User: A phenylalanine sits between the two cysteines of the CPFC motif in my target, a bacterial glutaredoxin domain-containing protein. What does a 93-residue minibinder need at this site?

Target: MNANHELALYYRPTCPFCIKVLDFIDRKSVTIPLIDISLDRDAAATLIEVGGKQQVPCLFIDGKPLYESSDIISWIDEHLCR

Starting binder: SLSKEEVKEVIEEMKKEFPDEYKLNISFEMDKEENILELYADIEIPEELKPELIKRVLKVGEYLLKKAPDWRIYINLILPETGEEIVFEIFNN

Expert: Every structure and binding verdict here comes from prediction, not measurement. Binder strands cover the target's P16 and F17, with polar contacts around them. Each step is compared with the template, the best design so far, which changes only when a variant improves on it.

User: Would E29K/E81N strengthen the binder's grip?

Expert: No, the predicted grip weakens. Binder E29, on strand 1, hydrogen-bonds to target S69, while loop residue E81 only grazes target R41. The variant has no reliable placement, and neither substitution can be blamed alone.

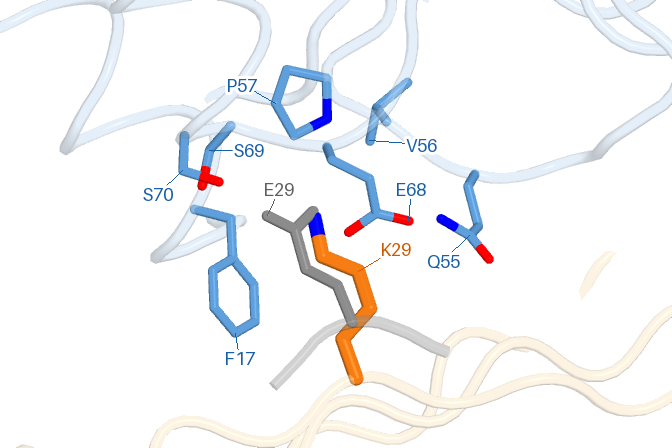
E29K near target F17, E68 and S69, with the old side chain gray, the new one orange and target residues blue. Dashes in these pictures mark polar contacts in a single prediction; the discussion ignores those that don't recur across predictions.

User: Consider F28V. Does it raise, lower or preserve binding?

Expert: It lowers predicted binding. Binder F28 only brushes target Q55 and E68, yet with valine the docking becomes uncertain. The ring may support strand 1 itself.

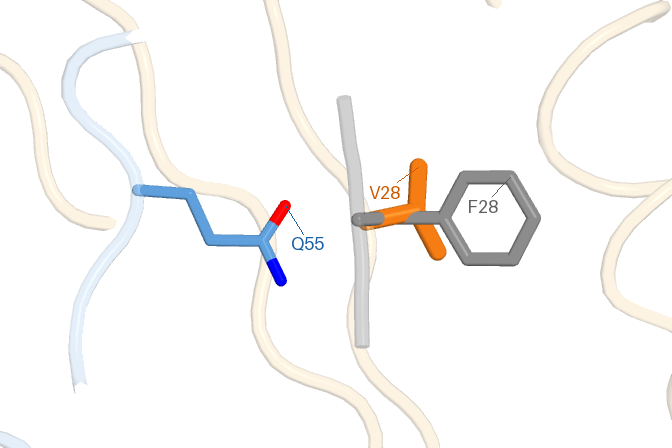
F28V beside target Q55.

User: What's the binding outcome of T82E?

Expert: No meaningful shift is predicted. This binder loop position loses its backbone hydrogen bond to target R41, which suggests that bond is dispensable here.

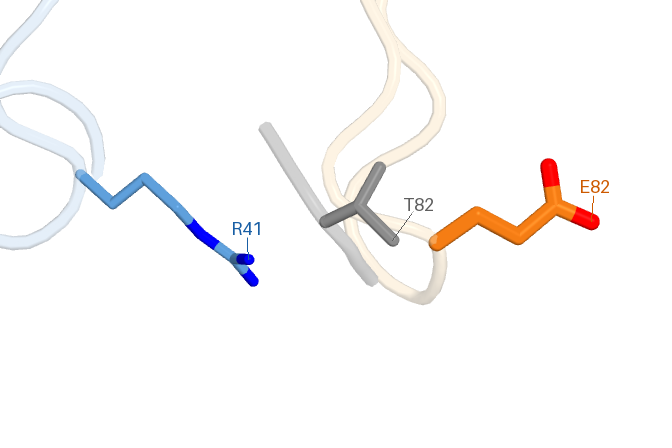
T82E beside target R41.

User: L58E/Y74W: good idea or bad idea?

Expert: Neither; computed binding holds steady. Binder position 58, in helix 2, has no lasting target contact either way, and tryptophan on strand 3 rests against target P16 as tyrosine does.

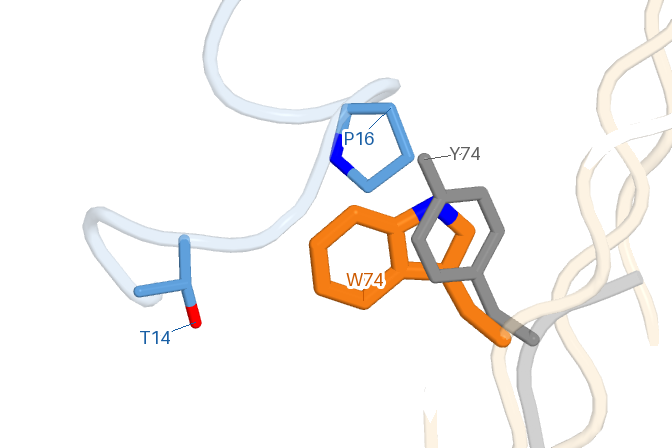
Y74W with target T14 and P16.

User: Would K4M bind better or worse than the template?

Expert: About the same, by prediction. Binder helix 1 gives up a glancing touch on target E68. Elsewhere, binder N25 gains a hydrogen bond to the target's G52 backbone, without evident benefit.

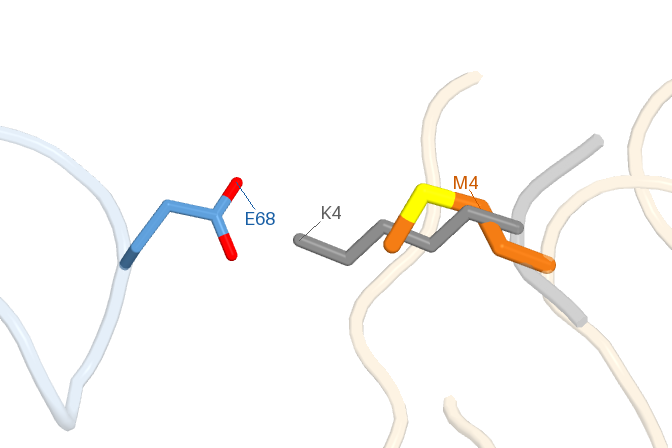
K4M near target E68.

User: Would D31F tighten the grip?

Expert: No, it is expected to loosen it. Binder D31, on strand 1, lies against target F17 and forms a salt bridge with target K20. Phenylalanine cannot keep that charge pairing, which may be why no convincing complex emerges.

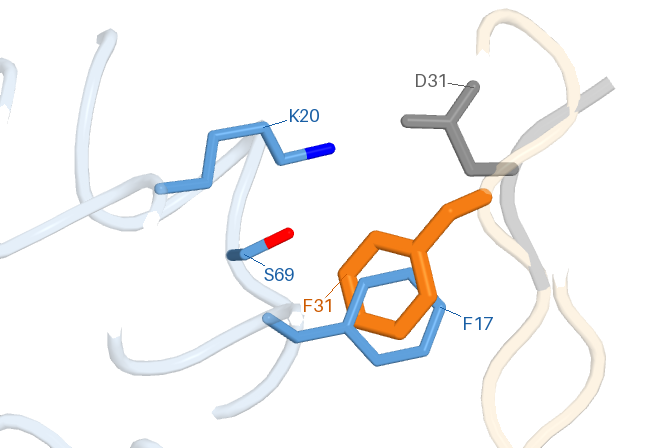
D31F, overlaid on the earlier design's pose, with target F17, K20 and S69.

User: Consider N76P. Does binding rise, fall or hold?

Expert: It rises in the model, so N76P enters the template. The strand 3 asparagine has no stable target contact, whereas proline sits against target R12, plausibly suiting arginine's hydrocarbon stretch. Binder E38 also gains contact with target C15, while binder I78 leaves target Q54.

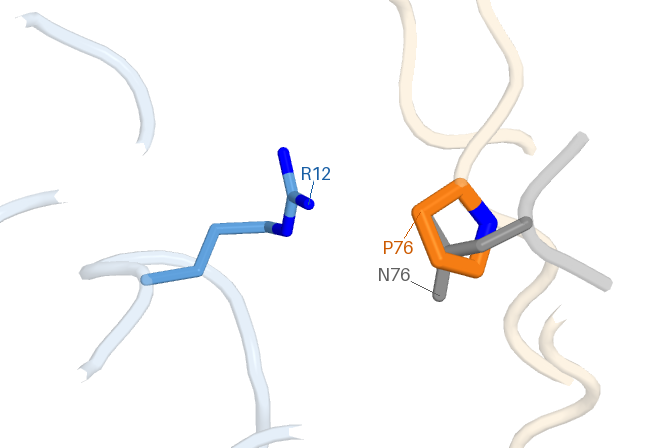
N76P beside target R12.

User: What does G83E do to binding?

Expert: Little is predicted to change. Glycine on strand 4 makes no lasting contact, and glutamate merely skims target R41, forming no salt bridge despite their opposite charges.

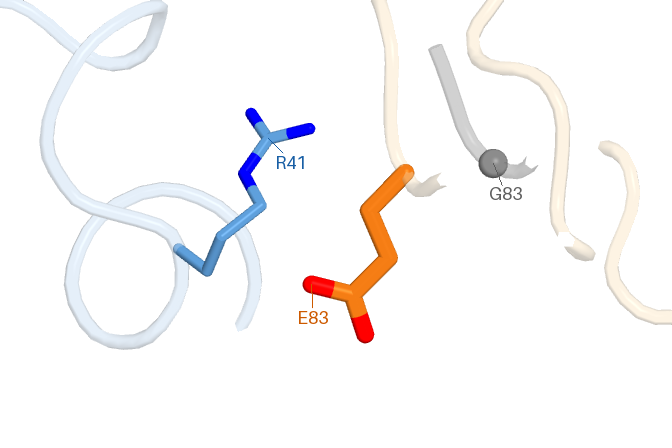
G83E beside target R41.

User: Is S27P/E29N a good idea or a bad one?

Expert: A bad one; modelled binding drops, and the binder's position becomes uncertain. In the template, S27 lightly touches target K53 and Q55, and E29 bonds to target S69. Proline could distort strand 1, or asparagine could fall short of S69; this step cannot separate the two.

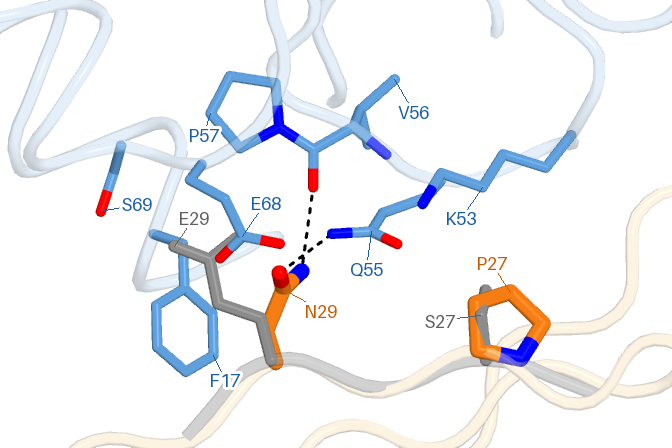
S27P/E29N with target F17, K53, Q55, E68 and S69.

User: Would F28Y/Y74F bind better or worse than the template?

Expert: Better, by prediction, and both substitutions carry forward. Binder residue 28 still grazes target Q55 and E68, and residue 74 still leans on target P16, so the contacts don't explain the gain.

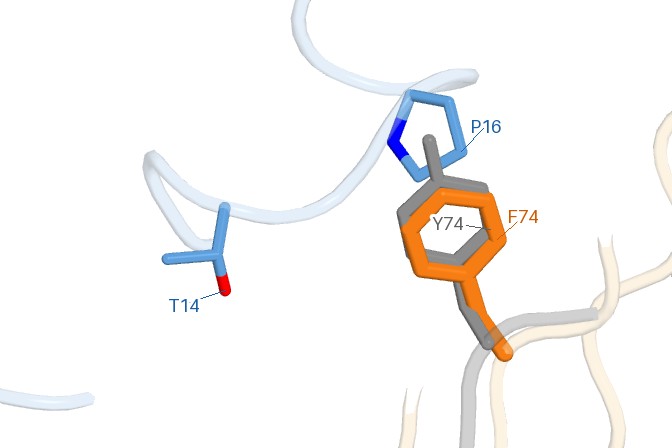
Y74F with target T14 and P16.

User: Would F74Y strengthen the grip?

Expert: No, the computed grip weakens. Either ring meets target P16, but this reversal isolates the hydroxyl and supports a benefit from binder F74. A hydroxyl may be costly to bury beside nonpolar proline. Tryptophan's neutral showing, alongside L58E, suggests extra bulk is no substitute.

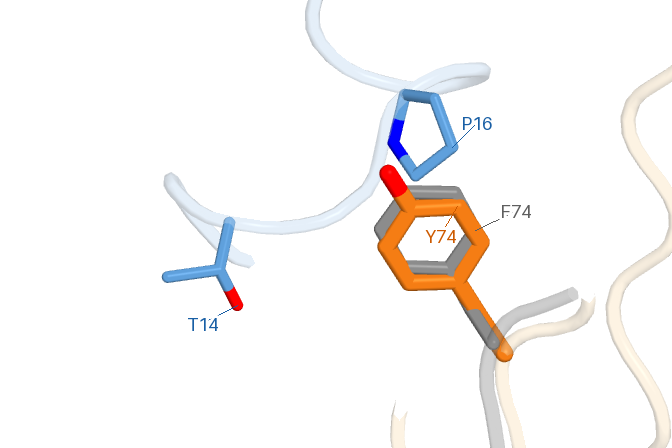
F74Y with target T14 and P16.

User: Consider E29K alone. Does it raise, lower or preserve binding?

Expert: It lowers predicted binding sharply, leaving no dependable docking. Lysine might seem a better neighbor for target E68, but it cannot accept hydrogen bonds. Binder E29's bonds to the side chain and backbone of target S69 probably outweigh the repulsion.

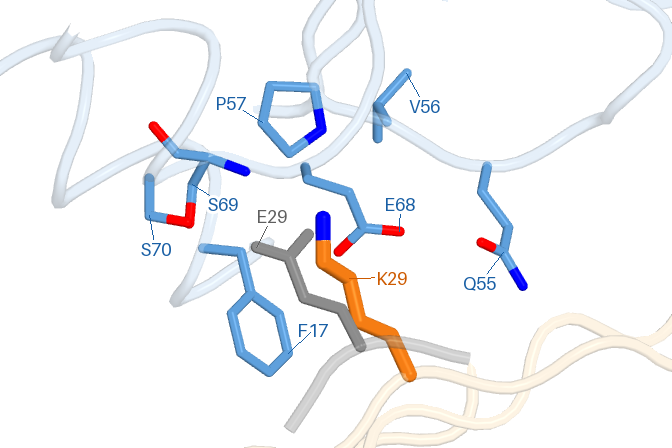
E29K with target F17, E68 and S69.

User: What's the binding outcome of E85Q?

Expert: A predicted improvement, which the template keeps. On strand 4, a salt bridge with target R12 gives way to hydrogen bonds with R12 and the target's I37 backbone. Glutamine both donates and accepts, which may suit this spot. Binder D42 also picks up target K53 and Q54.

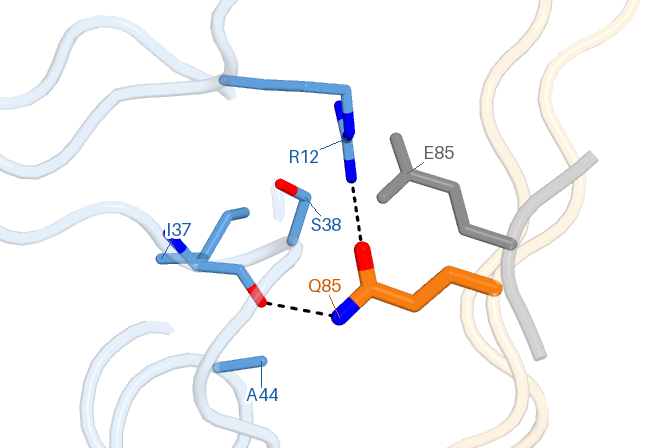
E85Q with target R12, I37 and S38.

User: E29L: good idea or bad idea?

Expert: Bad idea; expected affinity falls steeply. Leucine keeps contact with target F17 and reaches target Q55, but the bonds to target S69 vanish, as does binder S27's bond to Q55. Nonpolar contact apparently cannot replace them.

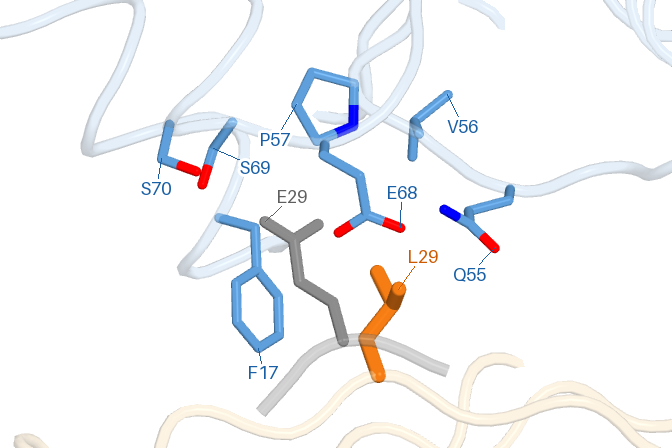
E29L with target F17, Q55 and S69.

User: Would P80K bind better or worse than the template?

Expert: Far better in the prediction, so it is adopted. The loop proline has no persistent contact, while lysine lies against target I48, presumably through its hydrocarbon stem. Binder D42 shifts from target K53 and Q54 to I48, and binder N25 and Y40 gain contacts with target G52 and V56, respectively. Removing proline may also let the loop settle.

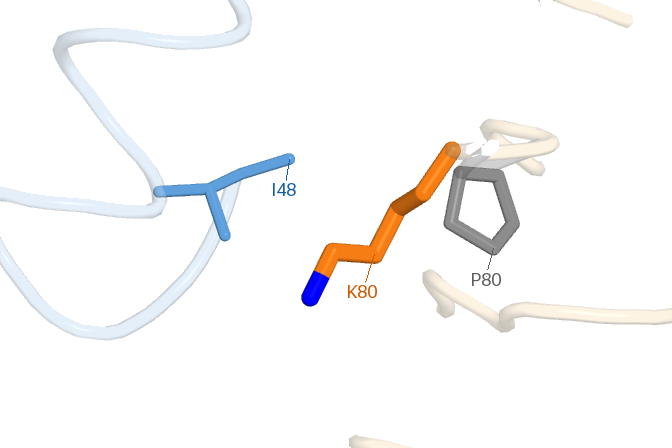
P80K beside target I48.

User: Would M30Y/Y40L strengthen the grip?

Expert: No, the modelled grip is much weaker. Binder position 30 hardly reaches target F17 either way. Binder Y40, on strand 2, spans target Q54, Q55 and V56 and hydrogen-bonds to the V56 backbone; leucine retains only Q54. That implicates Y40L, though it is not tested alone.

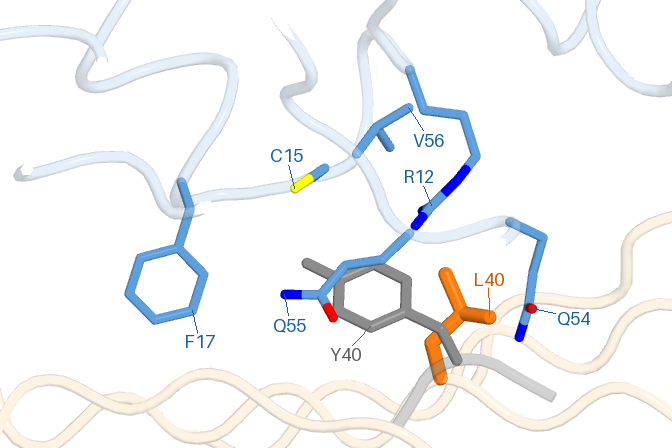
Y40L with target Q54, Q55 and V56.

User: Which design comes out best overall?

Expert: The one carrying F28Y/Y74F/N76P/P80K/E85Q. It is predicted to bind far better than the start, with a confidently modelled interface.

Final binder: SLSKEEVKEVIEEMKKEFPDEYKLNISYEMDKEENILELYADIEIPEELKPELIKRVLKVGEYLLKKAPDWRIFIPLILKETGEQIVFEIFNN

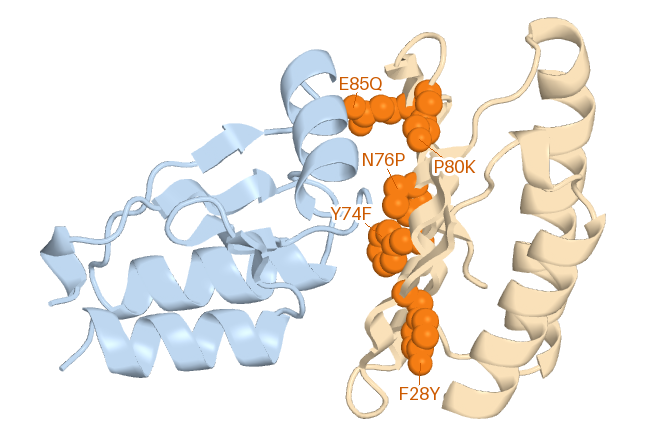
The final complex, with the target pale blue, the binder pale orange and side chains that differ from the start as orange spheres.

User: So what does this target want from a binder?

Expert: The predictions favor nonpolar cover for target P16 and F17, surrounded by well-placed hydrogen bonds. Binder I36 and F74 supply that cover, with phenylalanine preferred over tyrosine at 74. Around them, the favored binder residues are glutamate at 29 for target S69, aspartate at 31 for target K20, and probably tyrosine at 40 for the target's V56 backbone.

Farther along the binder, they favor proline at 76 against target R12, lysine at 80 against target I48, and glutamine at 85 linking target R12 and I37.

They disfavor lysine or leucine at binder position 29, phenylalanine at 31 and valine in place of the ring at 28. Adding glutamate near target R41 brings no predicted gain, so a nearby opposite charge is not enough reason for a substitution.